# Tuning an antibody Fv against a phage tail protein

The target is a phage tail protein from Bacillaceae: MSKLRETILNIKDIKIEKVFVPEWNVEVEVRGLSGAARNRILSKAIDNKGNINFDAMYPDLIVASLFDPELNEPIFKPEVRDAINAKSGKALERISRVAMKLSGLDDGQIDEKVKN

The starting Fv (each chain numbered sequentially, with H: and L: marking its residues and the target's left unprefixed): VH: EVKLHQSGAELVNPGASVKISCKAPGYNSSNHSDEWVKQRPGHGLEWIGEIKPSKGKTNYNEKFKDKATFTADTSSNTAYMQLSSLTSDDSAVYYCAKGRFYYWGQGTTVTVSS VL: DIELTQSPSSMYASLGERVTITCKASQDIGYSLNWFQQKPGKSPKTLIYHFGLRADGVPSRFSGSGSGQDYSLIISSLEFEDMGIYYCLQLVQYPKTFGGGTKLELK

In silico complex, binder last:
């Protein structure tokens, strides 16, 4: 059995950050996306012309990335995507930017500051 | 908009205790901590500690663990800090904060008479 | 304990000037650094929280940046109302710690 295989598979390499959401008056845990989740979300958000549909992307990001910091489990199930889209656009955008940053999808300024 | 309301100024004798309240109407039953901060005149800010009201879990700055005691009353959305065995070094403005310090109370001045 | 060293401790600046206030951490603190403004006789007011996020009602001339151990608060064009004392705070490790403050005065 490869020691490298076991090492890689056992490492927790997903970044996690606690974030206060003023609009909701709660603290949430935002986690970076797995490779599979990242690919699934991006594939769904890109239209036939190569444009990104942020309205479709934000709910999927929120469902995949938002965790209860006390229960260590997802806050939302996929079935509530439409209910999430009805929430404050400012709050959704803010959380989605954090999730994208932790997933390596954000602009270089934030990525550079995180690495340092 | 959340507003944190602290109890009024206190003038107390050395060796006494004082209990400061911090009420957060409309902020109740949240999953984040009530924070307590000390500021002496002309000095910076010092973190005293925190209490998470839902579970009563506390974390104290070691510097204040024998000075401060936190409690919370979830039914009234009020957090409390008791300061004991007061000395002149305890004369300060004390703040509460919530939401990972996003919101701050107006401060409570405690003056320990000499 | 994580020590936050603010620089400068005080400064004078002119209206319209770009102002930079720094906060240096004794170790890598990631994203959990807040910036506050305190005016005389008032409680602290949150300017910047987590990930350089600007709090509601804070003018767009305020921004936060940083990497690793070096963080900055930037005022792109100083206004008269920006005078006061600025503090940073780390939320990564207990005990939570504040910087020593930077007093900003109009020149």

Every structure here is computed, and every binding outcome is inferred from those models rather than measured.

## The heavy-chain loops at Glu27 and Glu70

The first mutant has lysine in place of H:Asn31 and histidine in place of H:Lys52. Its predicted binding is far worse than that of the starting design, our initial reference. H:Asn31 hydrogen-bonds to the backbone of Glu27, and H:Lys52 forms a salt bridge with Glu70. A mostly neutral histidine would probably give up that bridge, but the mutant has no reliable docked structure in which to check.

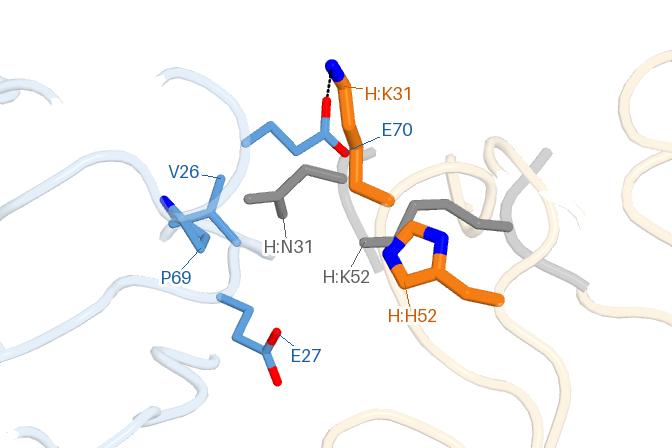
Lysine in place of H:Asn31 and histidine in place of H:Lys52 near Glu27 and Glu70, with old side chains gray, new ones orange and target residues blue. Dashes in these pictures mark polar contacts in a single prediction; some don't hold up in repeat predictions, and the text doesn't count them.

## The helical face and the edges of the site

If we introduce threonine in place of L:Ser32 and methionine in place of L:Phe51, predicted binding holds steady, and the reference stays. Threonine turns a glancing contact with Glu17 into a hydrogen bond. Methionine still rests on Val98 but trades Leu102 for Lys101, so a flexible hydrophobic side chain seems a reasonable stand-in for the ring.

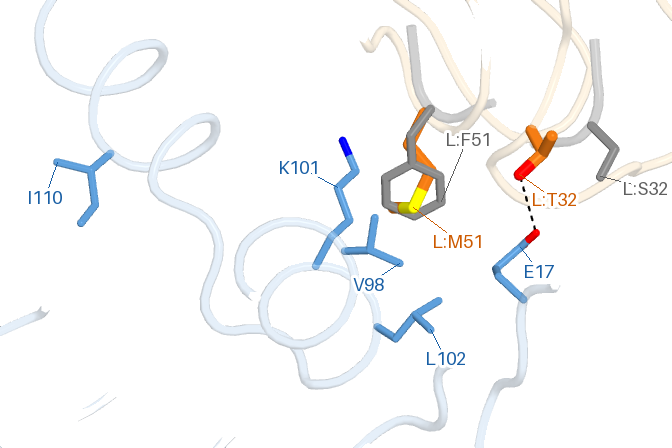
Threonine in place of L:Ser32 and methionine in place of L:Phe51, with Glu17, Val98, Lys101 and Leu102.

With methionine in place of L:Tyr49 and phenylalanine in place of L:Leu53, modelled binding is far weaker. In the reference, this framework tyrosine lies against Pro22 and hydrogen-bonds to Arg94, which the leucine also touches. The mutant cannot be placed with confidence. Methionine lacks both ring and hydroxyl, and phenylalanine may crowd Arg94, so either could be responsible.

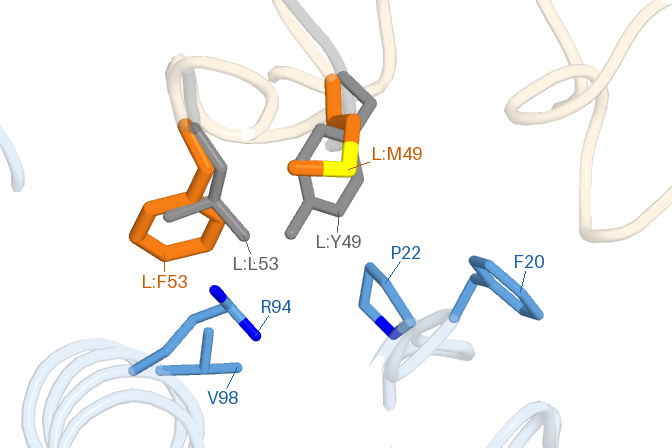
Methionine in place of L:Tyr49 and phenylalanine in place of L:Leu53, overlaid on the reference pose near Pro22 and Arg94.

Introducing histidine in place of H:Asn31 and leucine in place of L:Asp56 lowers predicted affinity. Histidine bonds to Glu70 instead of the Glu27 backbone. Leucine settles against Pro22 and Glu23, removing the aspartate's repulsion with Glu23 but also its salt bridge to Lys90. Elsewhere, H:Arg100 comes off Phe20 and L:Tyr49 off Pro22. These losses apparently outweigh the new contacts.

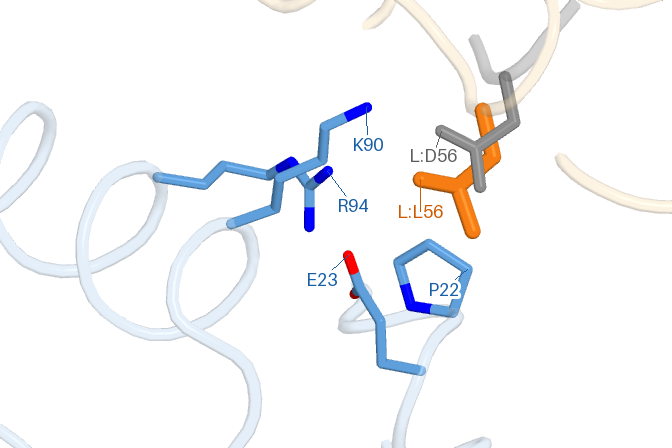
Leucine in place of L:Asp56, with Pro22, Glu23, Lys90 and Arg94.

The mutant with proline in place of L:Tyr31 and phenylalanine in place of L:Leu53 is predicted to bind far worse, and yields no trustworthy pose. The tyrosine spans Glu17, Lys101 and Leu102, a reach proline cannot match, and proline also constrains the loop backbone. Since the leucine beside Arg94 is again replaced, the blame cannot be assigned to proline alone.

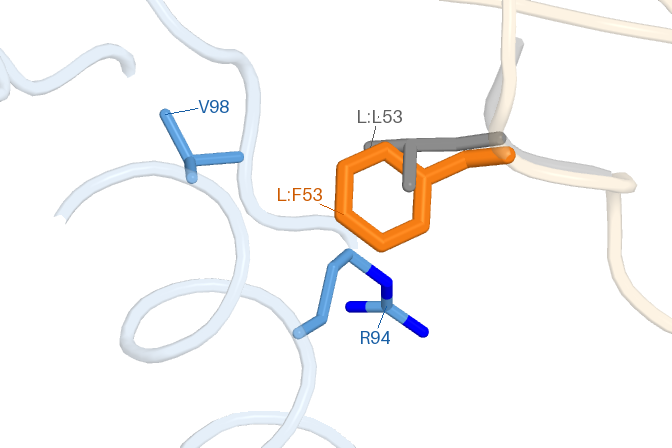
Phenylalanine in place of L:Leu53, overlaid on the reference pose beside Arg94 and Val98.

If we put threonine in place of H:Ser54 and phenylalanine in place of L:Tyr49, we see much looser predicted binding, with no dependable placement. The serine only grazes Glu70, whereas phenylalanine removes the hydroxyl available to bond with Arg94. That makes the tyrosine the likelier cause, although threonine's extra methyl group is not tested separately.

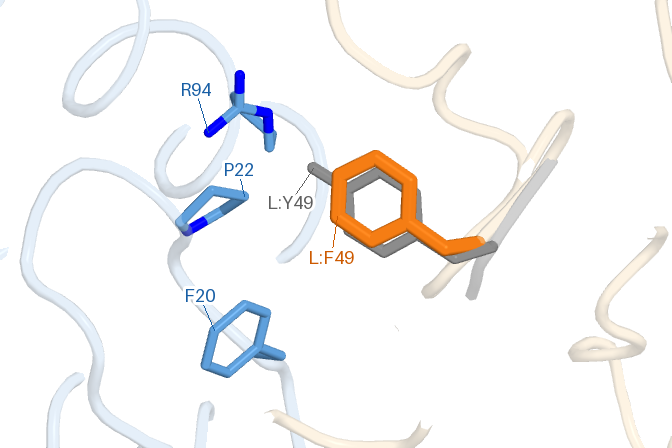
Phenylalanine in place of L:Tyr49, overlaid on the reference pose with Phe20, Pro22 and Arg94.

With valine in place of H:Tyr103 and tyrosine in place of L:Asp56, binding is expected to be far weaker. The docking is too uncertain to read new contacts. Valine is probably too short to cover Phe20 as H:Tyr103 does, and tyrosine has no charge to pair with Lys90. The starting design remains the reference.

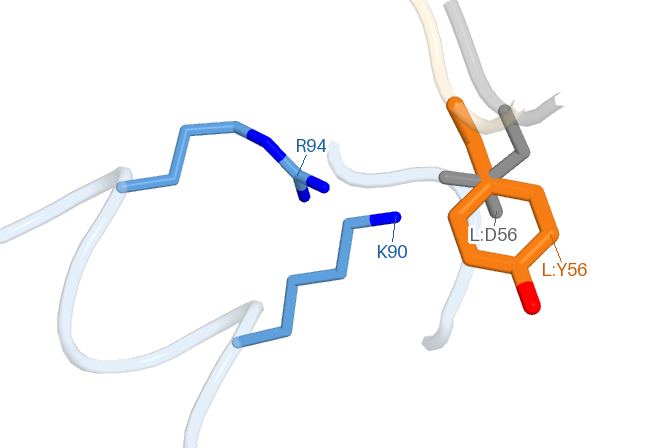
Tyrosine in place of L:Asp56, overlaid on the reference pose near Lys90 and Arg94.

## The strands carrying Glu17, Phe20 and Glu27

Introducing asparagine in place of H:His32 and leucine in place of H:Arg100 raises predicted affinity, and this mutant becomes the reference. Histidine lay against Phe20 and Val26; asparagine hydrogen-bonds to the backbones of Asn25 and Glu27 and to the Asn25 side chain. Leucine gives up arginine's salt bridge with Glu27, but adds Lys18 and Val19 to the packing on Phe20 and Glu27, and its backbone bonds to Glu27.

The whole pose shifts. The backbone of H:Ser33 now bonds to Glu27, those of L:Tyr31 and L:Ser32 bond to Glu17, and L:Asp56 no longer sits close to Glu23. A small amide suits an exposed strand edge and leucine suits the nonpolar surface beside it, which may explain the gain, though the credit belongs to the pair.

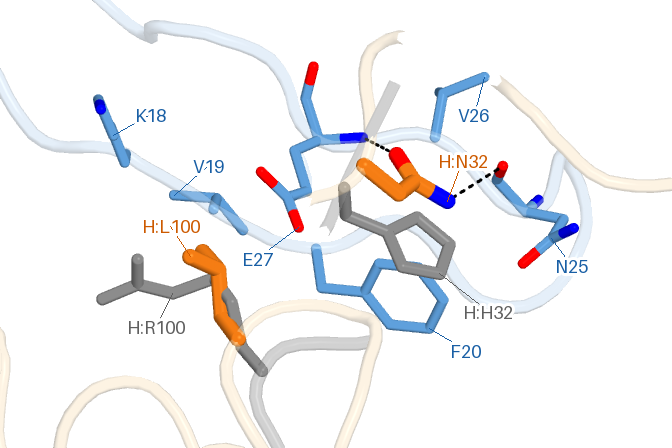
Asparagine in place of H:His32 and leucine in place of H:Arg100, with Lys18, Val19, Phe20, Asn25, Val26 and Glu27.

Compared with this new reference, the mutant with asparagine in place of L:Gly30 and histidine in place of L:Leu53 is predicted to bind worse. Asparagine gains a hydrogen bond to Glu17, and histidine still leans on Arg94. However, L:Tyr31 loses its hold on Glu17 and Leu102, which new packing by L:Tyr49 and L:Phe51 apparently fails to offset. Glycine may allow a loop shape that positions its neighbor.

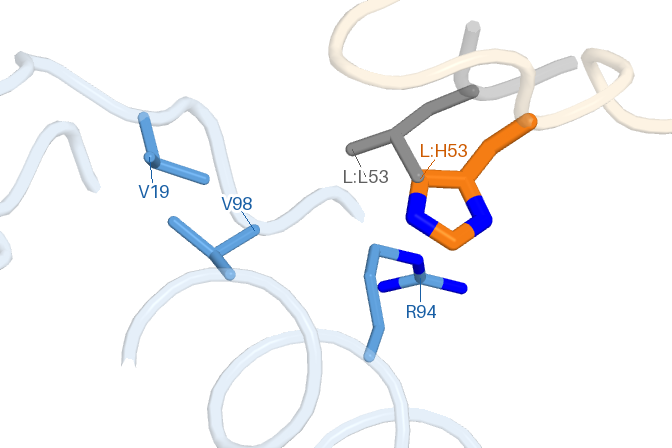
Histidine in place of L:Leu53, with Val19, Arg94 and Val98.

If we introduce tyrosine in place of H:Asn32 and threonine in place of L:Ser32, modelled binding becomes much looser. Tyrosine touches Phe20, Asn25 and Glu27 but makes none of asparagine's hydrogen bonds. Threonine keeps a side-chain bond to Glu17, while the bonds from the loop backbone and L:His50 disappear. The same threonine was tolerated before the pose shifted, so suspicion falls mainly on tyrosine.

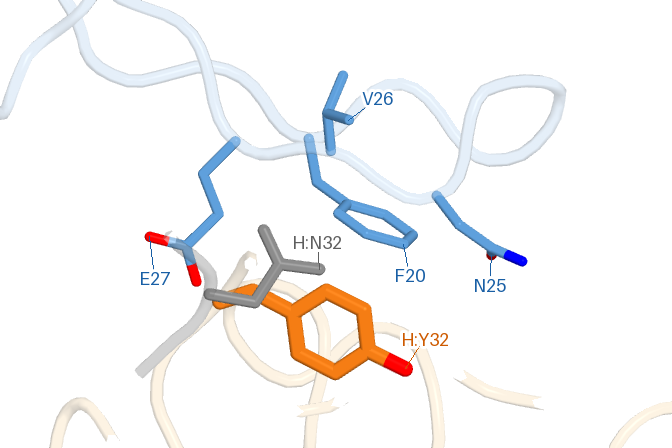
Tyrosine in place of H:Asn32, with Phe20, Asn25, Val26 and Glu27.

## Around Lys18 and the Glu70 loop

With threonine in place of H:Asn31 and lysine in place of H:Ser54, computed binding is about the same, and neither is kept. H:Asn31 now only brushes the target, as does threonine. Lysine makes a salt bridge to Asp68 and engages Glu70, which serine scarcely reached. Exposed charge pairs often gain little over contact with water, which may be the case here.

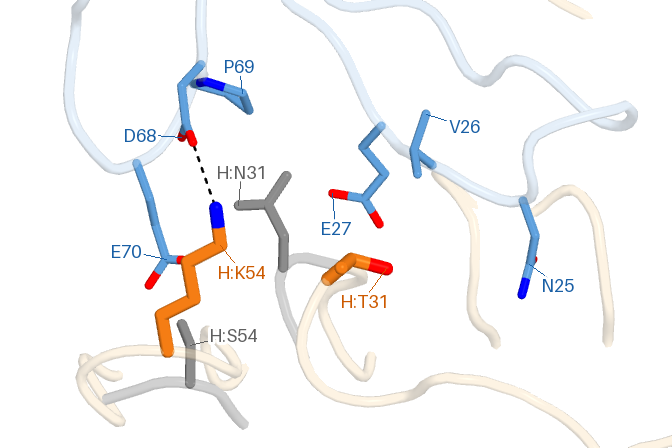
Threonine in place of H:Asn31 and lysine in place of H:Ser54, with Val26, Glu27, Asp68 and Glu70.

Introducing arginine in place of H:Lys52 and leucine in place of L:Val92 increases predicted affinity, and both pass into the reference. Lysine was resting against Glu70; arginine instead forms a salt bridge with Glu27, though it too lies near the positive Lys18. Leucine reaches Glu17, where the shorter valine made no consistent contact, and L:His50 stops packing there. Extra reach at either position could account for the gain.

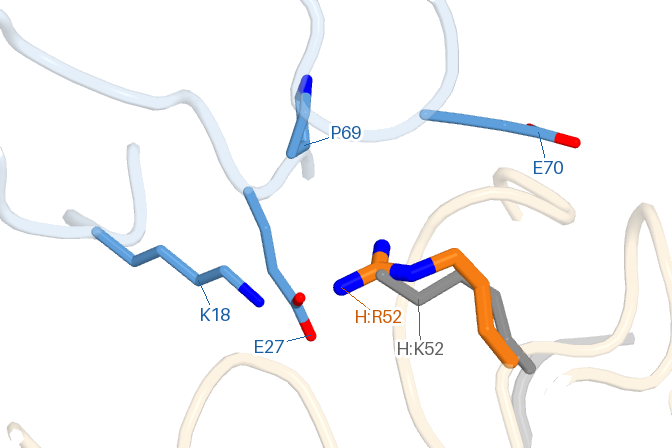
Arginine in place of H:Lys52, with Lys18, Glu27, Pro69 and Glu70.

## The loops facing Asn25, Glu27 and Glu17

The mutant with threonine in place of H:Asn28 and tyrosine in place of L:Lys96 is judged equivalent in predicted binding and is set aside. Threonine, like asparagine, only skims Asn25. Tyrosine hydrogen-bonds to Lys18 where lysine had no steady contact, L:Tyr94 joins it, and H:Arg52 touches Glu70. The contacts do not explain why these additions bring no benefit.

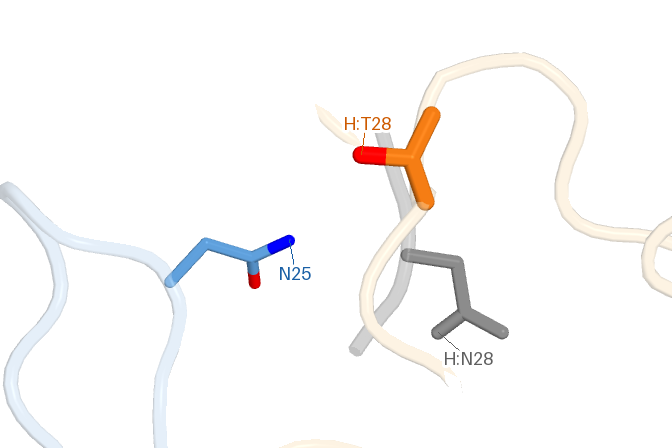
Threonine in place of H:Asn28, beside Asn25.

If we put isoleucine in place of H:Ser33 and aspartate in place of L:Gly52, predicted binding is unchanged, as is the reference. Isoleucine keeps the bond to Glu27, plausibly because it comes from the backbone. Neither glycine nor aspartate engages the target consistently. H:Asn32 slips off Val26, and H:Arg52 swaps its Glu27 salt bridge for contact with Glu70, suggesting that this bridge is not essential.

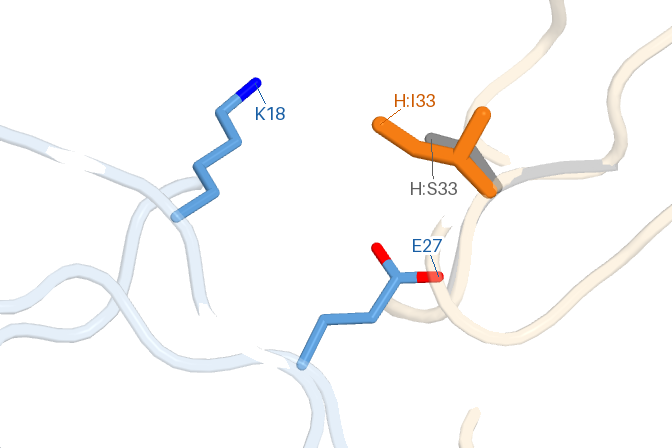
Isoleucine in place of H:Ser33, with Lys18 and Glu27.

With tryptophan in place of H:Asn28 and lysine in place of L:His50, modelled binding is far weaker. Locally both look attractive. Tryptophan lies on Phe20 and Asn25, while lysine exchanges histidine's Glu17 hydrogen bond and packing on Val19 and Val98 for a Glu17 salt bridge and a bond to the Lys18 backbone. But the pose moves, taking H:Leu100 off Phe20 and L:Tyr31 off Glu17. The new contacts seem to displace more valuable ones.

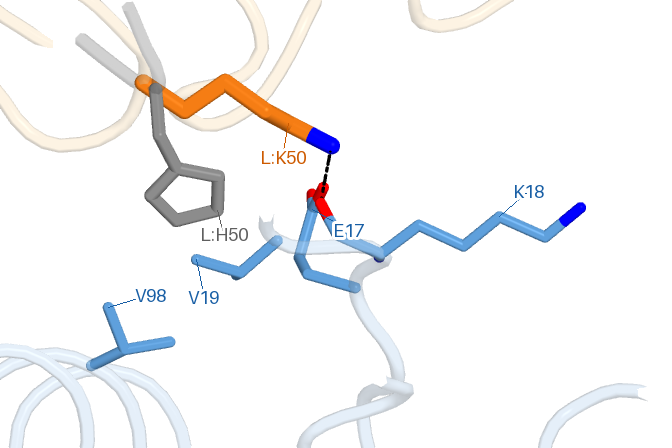
Lysine in place of L:His50, with Glu17, Lys18, Val19 and Val98.

Introducing leucine in place of H:Tyr27 and arginine in place of H:Gly99 sharply reduces predicted affinity and leaves no credible pose. The tyrosine rests on Asn25 and bonds to it through its backbone. The glycine just touches Phe20 and Glu27, next to H:Leu100, where a long charged side chain may not fit. Losing the aromatic ring could also contribute.

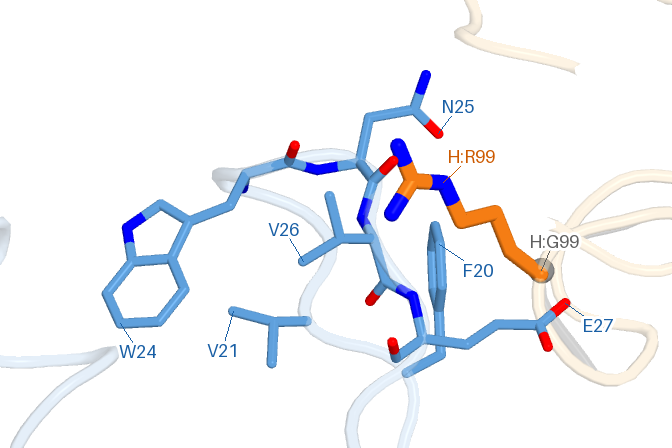
Arginine in place of H:Gly99, overlaid on the reference pose with Phe20, Asn25, Val26 and Glu27.

The mutant with glycine in place of H:Ser29 and threonine in place of L:Leu92 is computed to bind worse than the reference. Serine and glycine both make only marginal contact near Asn25. Threonine, shorter and more polar than leucine, loses the packing on Glu17, and the L:Ser32 backbone bond to Glu17 goes too. This fits a need for reach that valine also lacked, though glycine may loosen its own loop.

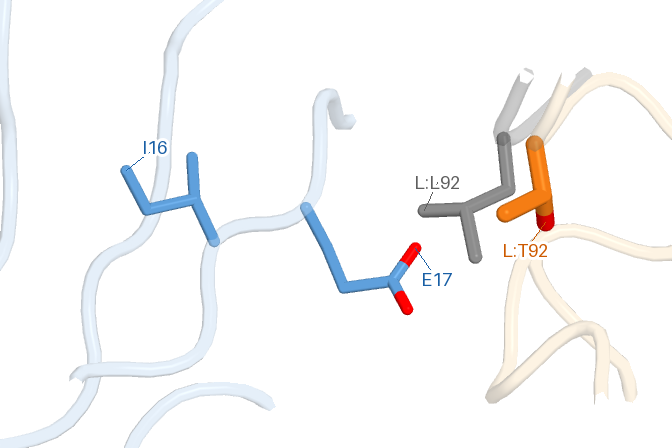
Threonine in place of L:Leu92, with Ile16 and Glu17.

## The interface as a whole

The best design has asparagine in place of H:His32, arginine in place of H:Lys52, leucine in place of H:Arg100 and leucine in place of L:Val92. It is predicted to bind far better than the starting design, with a confidently modelled interface.

Its sequence: VH: EVKLHQSGAELVNPGASVKISCKAPGYNSSNNSDEWVKQRPGHGLEWIGEIRPSKGKTNYNEKFKDKATFTADTSSNTAYMQLSSLTSDDSAVYYCAKGLFYYWGQGTTVTVSS VL: DIELTQSPSSMYASLGERVTITCKASQDIGYSLNWFQQKPGKSPKTLIYHFGLRADGVPSRFSGSGSGQDYSLIISSLEFEDMGIYYCLQLLQYPKTFGGGTKLELK

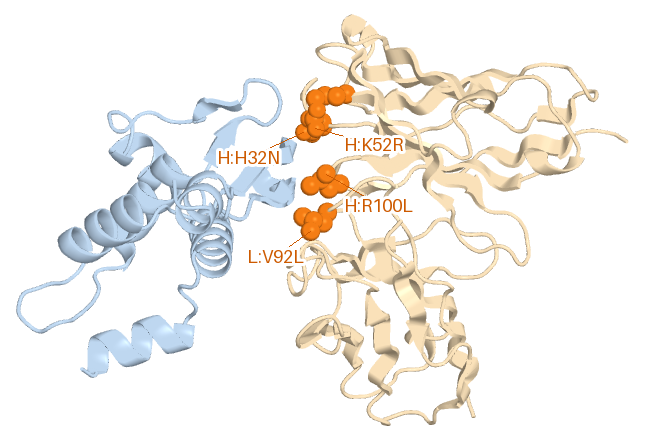
The final complex, with the target pale blue, the binder pale orange and side chains that differ from the start as orange spheres.

Because replacements came in pairs, preferences at single positions are inferences. The predictions chiefly favor a close fit to the target's strands: a small amide at H:32 bonding to the Asn25 and Glu27 backbones, a nonpolar side chain at H:100 lying across Lys18 to Phe20, and tyrosines at H:102 and H:103 covering Phe20. Glu27 is held by the H:33 backbone, with a positive side chain favored nearby at H:52. Glu17 is enclosed by L:Tyr31, L:Ser32, L:His50 and a hydrophobic residue of leucine's length at L:92.

On the helical face, the models favor keeping L:Tyr49, hydroxyl included, and L:Leu53 against Arg94, with L:Asp56 paired to Lys90. They disfavor mutants with bulky residues at H:32 or H:99, proline at L:31, or changes that pull L:Tyr31 away from Glu17. Extra salt bridges and hydrogen bonds at the rim earn little predicted affinity, and are a poor trade when they cost the packing on Phe20 or the backbone bonds to the strands.